Fitting a minibinder to a cytidine deaminase

This site on a Bacteroidota cytidine deaminase poses a mixed chemical problem. Aromatic rings sit among acidic side chains, small polar residues and exposed loop backbone, so a binder has to cover greasy surface without stranding polar groups that water would otherwise satisfy.

The target sequence: MIIRRLTIEFEEWENETTLPEMEAKLLQMARKATSRAYAPYSGFKVGAAIMLENGEIIQGSNQENSSYPVGTCAERTALYYASSQFPGVKIKAIAISAETGEPIPPCGMCRQAMLEFETIQNLNIPVIMGGKTGKIWKTSSVGSLLPLQFDHNHLK

The starting design, an 83-residue minibinder: MSLEELEKEIEDADPEEQFSRLLAFARDNPGAGSRRDLQYVAAKLAYRRLARYYGSPEYDSIEAALDVLWDRFEAELDRIFAQ

Computed backbone of the complex, before any changes:
């Protein structure tokens, strides 16, 4: 038996004032998007913002549904709207926020959804994760959130 | 017991117990709540559980379990309210 190790690096920032200007703006847009969440069942509001290479910023927010499986997270709301409105336009960065005092990483389903776009466009997508307040986490890519990942490059 | 009292009683139970108790309530108390009332309470319980585990390693397995349990819940709920 051989133990193998994989190291995943991410950045931790005290607050947005030390982030590059574009990323700080994107996180603020994700925070603003939380107010548009439809979360009557949980009250838990999440916002996302996507920067496209054409300069557009697309926001999303979680949308709950009384038929539970119909509900959609903030990240997928933003991703699918961006893809529908601007097909083929690459994503430069994604920010995610919630009404918390700490960074909010995406769920596994949303990580996989973001990975599809990263893989297809062949350009890393930095992911900025923050709460309403507190520290900020940043990965250099979506793939960093999915170690030992499966993607369409496996072609199986 | 009212549907509101049941919701409060089971709010911290696991999803399988929550859905089982809602279905039992519907069977044992005809007319005490509509199909829509039962579905609304079930949705509330499901989304509150996901919110509690948001960002945790358990989230994906809880979400997958809820998907399966919800399909069963809706099918049985339809059977109970069929006329």
């Amino acid at each position: 038996m051989i133990i193998r190790r994989l190291t995943i690096e991410f950045e931790e920032w005290e607050n947005e004032t030390t982030l590059p200007e574009m990323e700080a703006k994107l996180l603020q847009m994700a925070r603003k998007a939380t107010s548009r969440a439809y979360a009557p069942y949980s009250g838990f509001k999440v916002g996302a913002a996507i920067m496209l290479e054409n300069g557009e910023i697309i926001q999303g927010s979680n949308q709950e549904n009384s038929s539970y499986p119909v509900g959609t997270c903030a990240e997928r709301t933003a991703l699918y709207y961006a893809s529908s409105q601007f097909p083929g336009v690459k994503i430069k960065a994604i920010a995610i926020s919630a009404e918390t005092g700490e960074p909010i990483p995406p769920c596994g389903m949303c990580r996989q959804a973001m990975l599809e776009f990263e893989t297809i466009q062949n350009l890393n997508i930095p992911v900025i994760m923050g709460g309403k307040t507190g520290k900020i986490w940043k990965t250099s890519s979506v793939g960093s959130l999915l170690p030992l990942q499966f993607d369409h490059n496996h072609l199986k | 017991m009212s549907l509101e009292e049941l919701e409060k009683e089971i709010e911290d139970a696991d999803p399988e117990e929550q859905f089982s108790r809602l279905l039992a309530f519907a069977r044992d108390n005809p007319g005490a709540g509509s199909r829509r009332d039962l579905q609304y309470v079930a949705a509330k319980l499901a989304y509150r559980r996901l919110a509690r585990y948001y960002g945790s390693p358990e989230y994906d397995s809880i979400e997958a379990a809820l998907d399966v349990l919800w399909d069963r819940f809706e099918a049985e709920l339809d059977r109970i309210f069929a006329q």

All structures and binding outcomes here come from computation, and none from experiment. The starting design meets the target through its third and fourth helices and the loop between them. Each variant is built on the best design so far, the baseline, and compared with it. Edits always refer to the binder.

Variant 1. What is modeled here is Y47→L/A51→F/Y54→M, and it appears to impair binding severely. In the baseline, Y47 on helix 3 nestles among target Y41, S42, E64 and Y68 and hydrogen-bonds to the backbone of N65 and Y68. Binder A51 touches target F44, while the loop residue Y54 meets F44 and I104 and hydrogen-bonds to E75. The variant has no reliable pose to inspect. Removing two rings while enlarging a small contact residue may spoil the fit, but no single edit can be blamed.

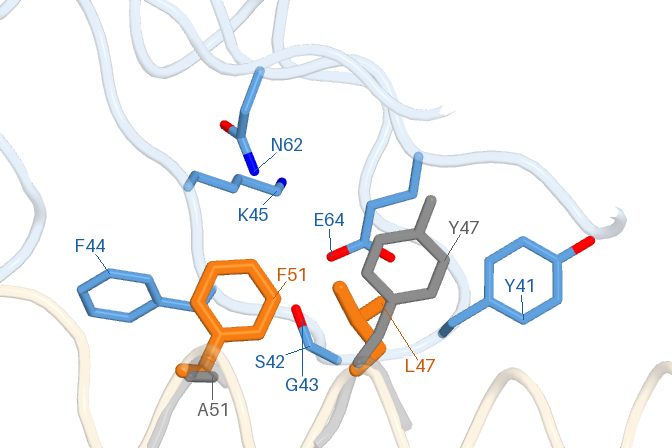
Y47→L/A51→F laid onto the earlier design's pose near target Y41, S42, F44 and E64, with old side chains gray, new ones orange and target residues blue. Throughout, dashed lines are the polar contacts of just the one model drawn; the description keeps to bonds found in a majority of the models.

Variant 2. The Y40→R variant's predicted affinity increases. This helix 3 position lies against target Y41 both before and after. Arginine can rest its charged, flat end on an aromatic ring, which may be the advantage, though the contacts themselves show no difference. R40 joins the baseline.

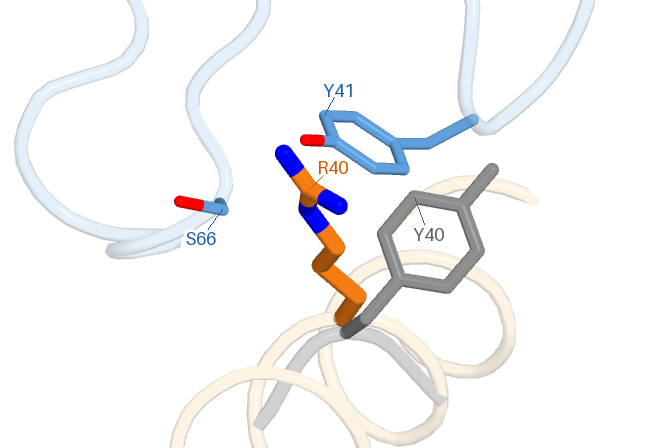
Y40→R beside target Y41 and S66.

Variant 3. With Y54→R/D67→L/D71→P, the binder is predicted to hold the target more firmly. R54 keeps the contacts with target F44 and I104, and adds a salt bridge to E75 and a hydrogen bond to the P105 backbone. Arginine's greasy stem and charged tip seem well matched to this mixed patch. On helix 4, L67 trades aspartate's hydrogen bond to target Y68 for nonpolar contact with Y68, P69 and M109. P71, like the aspartate it replaces, makes no lasting contact. Elsewhere, binder E74 gains a hydrogen bond to target S67, and binder A46 leaves Y68. The three edits share the credit and are all carried forward.

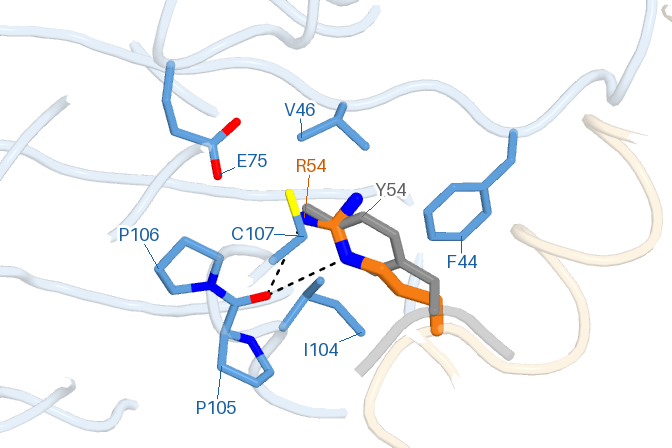
Y54→R among target F44, E75, I104 and P105.

Variant 4. E63→F renders the binder less potent at binding the target in the prediction. Glutamate on helix 4 touches target M109, and phenylalanine reaches both M109 and Y68. However, binder L67 loses its own contact with M109, so the ring may simply crowd a useful neighbor. E63 stays.

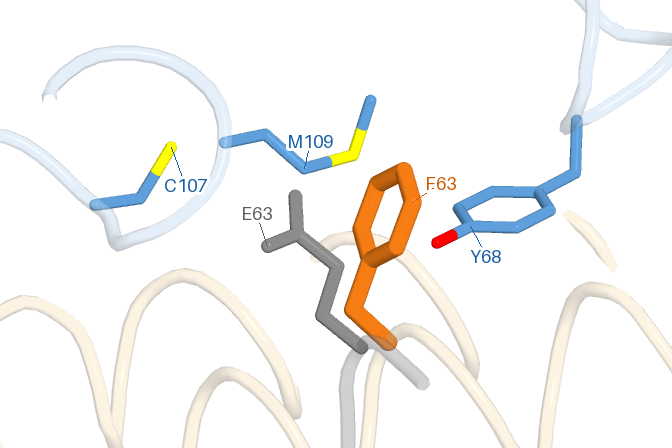
E63→F near target Y68, C107 and M109.

Variant 5. As for Q39→Y/Y47→R/E63→L, predicted binding suffers badly. The edits replace a glutamine touching target S66, the tyrosine between target Y41 and Y68, and the glutamate beside target M109. No dependable pose emerges. Putting a flexible, charged side chain in the tyrosine's place is a plausible cause, but the other edits could contribute.

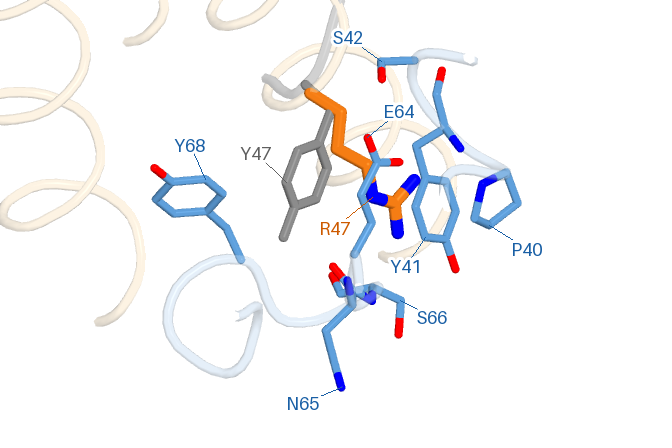
Y47→R laid onto the earlier design's pose near target Y41, E64, N65 and Y68.

Variant 6. R40→K/R54→Y/D60→A on the binder: computed binding is down from the baseline. K40 only grazes target Y41. Y54 still reaches F44, I104 and the P105 backbone, but cannot form the salt bridge with E75. On helix 4, A60 gives up aspartate's hydrogen bond to the target G108 backbone. Any of these losses might matter, and a new hydrogen bond from binder Q39 to the target S66 backbone does not rescue the variant.

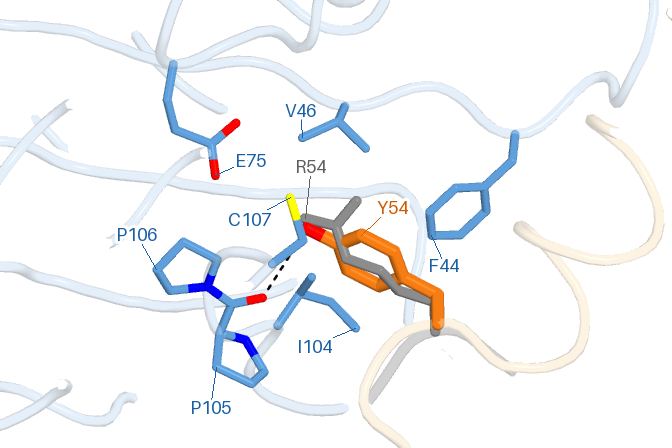
R54→Y near target F44, E75, I104 and P105.

Variant 7. The edit modeled next is R48→F, and it appears to weaken binding. From helix 3, arginine hydrogen-bonds to the backbone of target Y41. Phenylalanine has no donor to offer and merely brushes S42. Although binder E63 gains a hydrogen bond to target Y68, the result suggests that position 48 needs a polar partner for the target's loop.

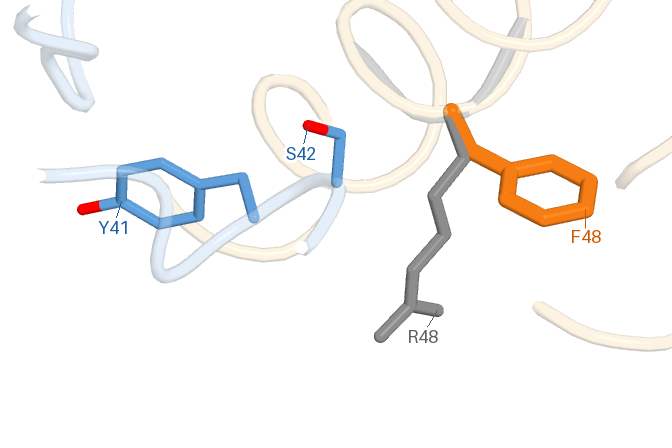
R48→F beside target Y41 and S42.

Variant 8. The R40→E/A42→G/Y47→F variant's predicted affinity is roughly maintained. F47 keeps tyrosine's four-sided neighborhood of target Y41, S42, E64 and Y68, but loses the backbone hydrogen bonds. E40 still touches Y41, and binder position 42 remains out of contact. Binder Q39 and A46 gain contacts while R54 and L67 shed some. Compensation is possible, but the ring at 47 seems to matter more than its hydroxyl, and a positive charge at 40 looks optional. The baseline stands.

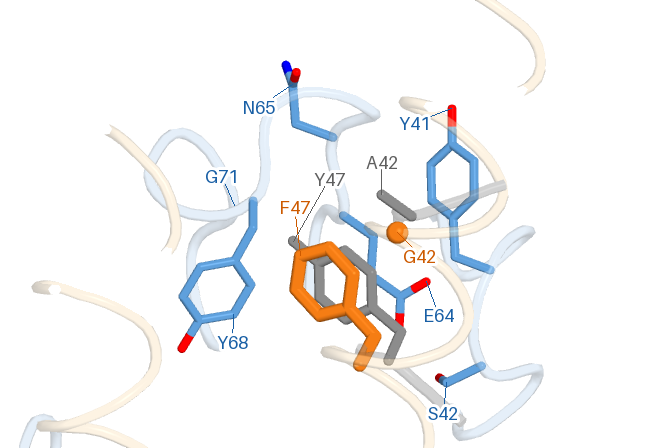
Y47→F/A42→G near target Y41, E64, N65 and Y68.

Variant 9. With Y47→L alone, the binder is expected to hold the target less firmly. Leucine still touches target Y41, E64 and Y68, but loses S42 and the backbone hydrogen bonds. Binder R54 also slips off target F44, and L67 off M109. Since phenylalanine was tolerated, greasiness alone seems insufficient here, and a broad, flat side chain probably fits better.

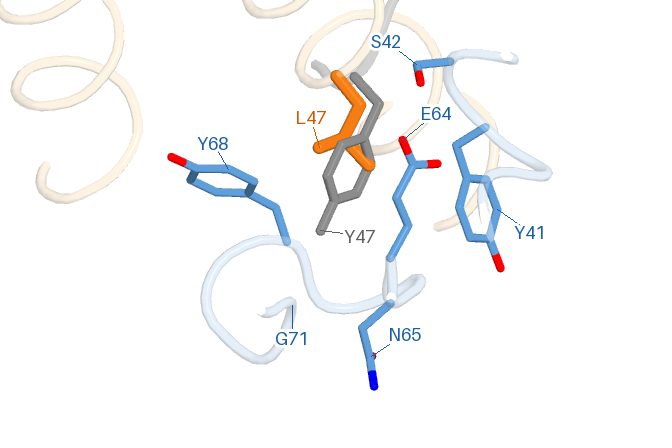
Y47→L among target Y41, S42, E64 and Y68.

Variant 10. Y47→N leaves the binder far less potent in the model. Asparagine touches target Y41, S42 and E64, but no longer reaches Y68 or makes the backbone hydrogen bonds. Binder L67 again loses target M109. Being both short and polar, asparagine likely underfills the space while paying a price for leaving water. Y47 stays.

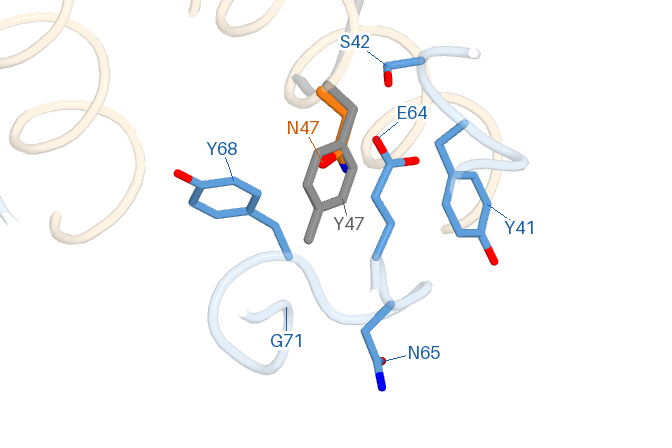
Y47→N near target Y41, S42, E64 and Y68.

Variant 11. For L38→A/K44→I/Y59→S, predicted binding improves. On helix 3, I44 takes over lysine's contact with target Y41, offering the ring an uncharged, nonpolar surface. Position 38 makes no steady contact either way, and S59 on helix 4 abandons tyrosine's contact with target C107. Binder R54 now reaches target P106, and E63 both touches and hydrogen-bonds to target Y68, while Y47 loses its bond to the Y68 backbone. The gain could come from isoleucine or from a subtle reseating of the binder. All three edits enter the baseline.

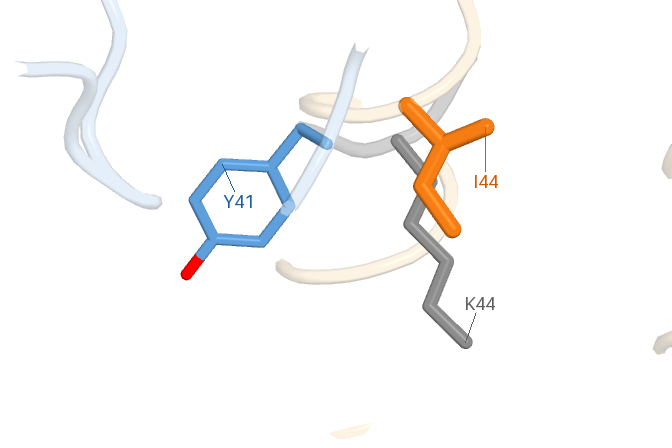
K44→I beside target Y41.

Variant 12. D60→M on the binder: predicted binding is down. Methionine touches target G108 but cannot reproduce aspartate's hydrogen bond to its backbone. Binder E63 also loses target Y68, and L67 loses M109. The aspartate may help position this stretch of helix 4, and it is retained.

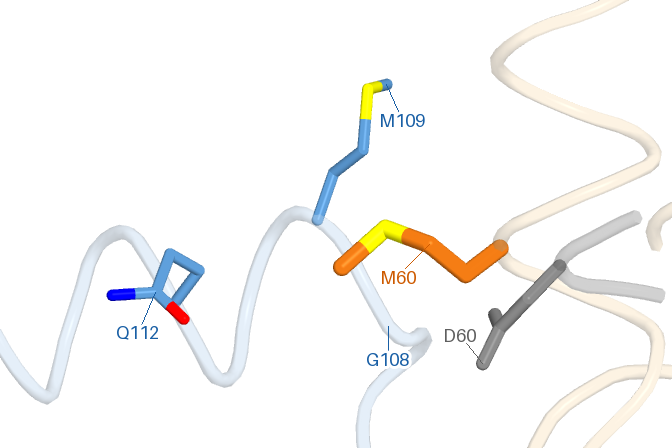
D60→M near target G108, M109 and Q112.

Variant 13. Here the model considers G31→R/D60→M/I62→V, which appears to impair binding. Positions 31, in a loop, and 62, on helix 4, have no steady target contact before or after. M60 spreads across target G108, M109 and Q112, and helix 3 picks up contacts, yet the G108 hydrogen bond is gone and binder L50 and E63 both leave target Y68. Wider contact at 60 apparently does not make up for these losses.

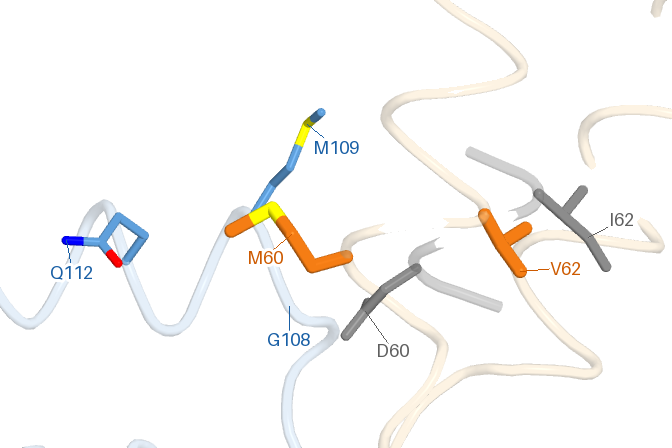
D60→M/I62→V near target G108, M109 and Q112.

Variant 14. The A32→R variant's computed affinity is essentially unchanged. Neither side chain at this loop position engages the target, so the added charge presumably faces water. The edit is not kept.

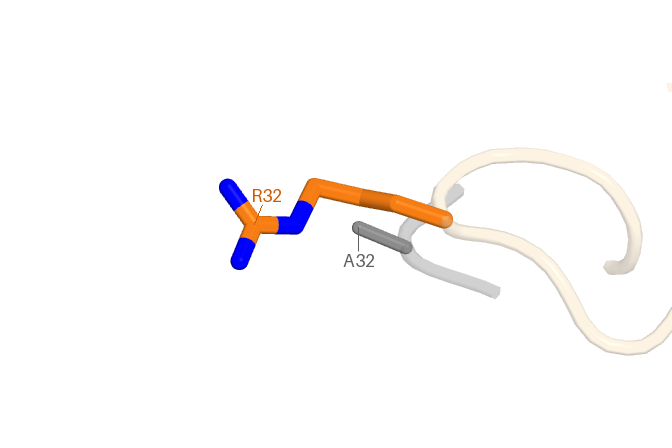
A32→R, with no target residue close enough to draw.

Variant 15. With E7→V/D12→G/D60→M, the binder's predicted hold on the target loosens. Positions 7, on helix 1, and 12, in a loop, stay clear of the target. M60 again swaps the G108 hydrogen bond for simple contact. Binder E63 shifts from target Y68 toward C107 and the M109 backbone, and R48 loses target S42. D60→M was unfavorable alone, making it the likeliest cause.

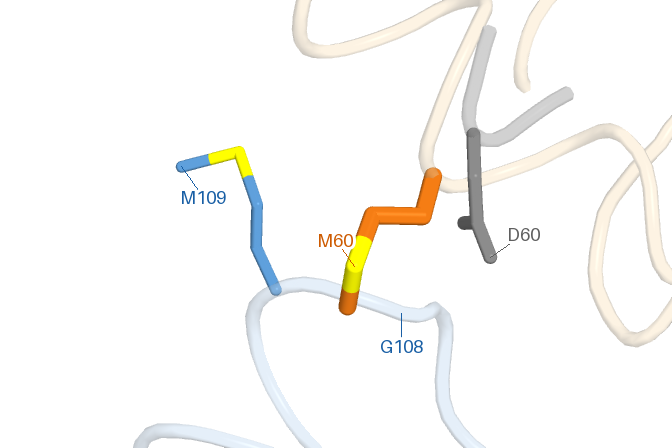
D60→M beside target G108 and M109.

Variant 16. A65→L makes the binder about as potent as the baseline in the prediction. Although it sits on helix 4, this position has no steady target contact as alanine or leucine, so the extra bulk seems to add nothing to the interface. A65 stays.

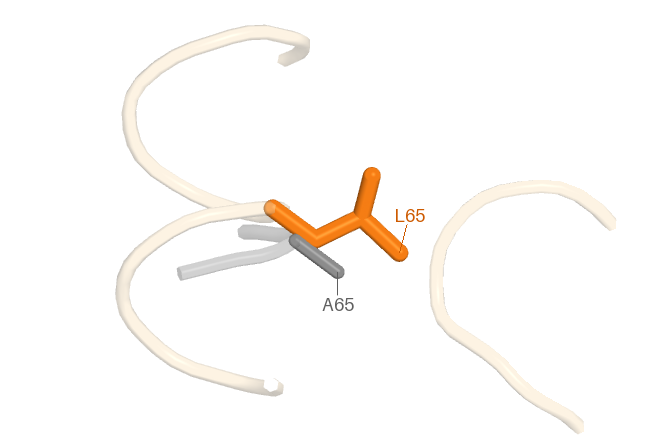
A65→L, with no target residue near enough to show.

The best design overall is variant 11, carrying L38→A/Y40→R/K44→I/Y54→R/Y59→S/D67→L/D71→P. It has a confidently modeled interface and is predicted to bind far better than the starting design.

Its sequence: MSLEELEKEIEDADPEEQFSRLLAFARDNPGAGSRRDAQRVAAILAYRRLARYRGSPESDSIEAALLVLWPRFEAELDRIFAQ

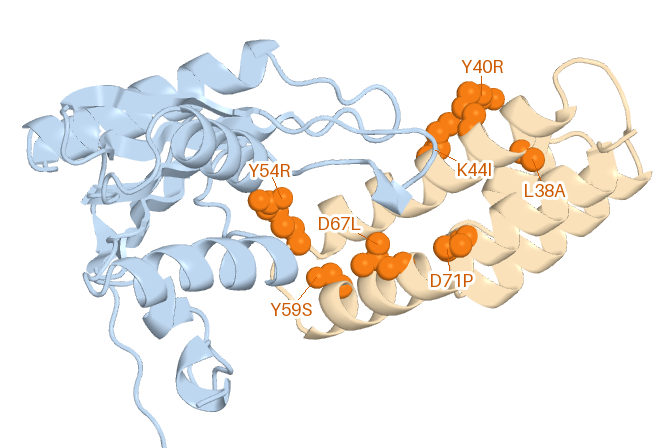
The final complex, with the target pale blue, the binder pale orange and side chains that differ from the start as orange spheres.

For this target, the predictions favor an aromatic ring at binder position 47, between target Y41 and Y68. Tyrosine is best supported, phenylalanine seems tolerated, and leucine and especially asparagine fall short. Around that ring, binder R40, A43 and I44 cover target Y41, while L50, L67 and W70 surround target Y68. Arginine is favored at 54, where it can span the nonpolar F44 and I104 and reach E75, though that edit and those at 44 and 67 were only tested in combination.

The predictions also favor keeping polar side chains at 48, 60 and 63: arginine for the target Y41 backbone, aspartate for the G108 backbone and glutamate beside Y68 and M109. The edits to avoid are those that shrink the ring at 47 or trade these polar residues for greasy bulk, even when the replacement touches more of the target.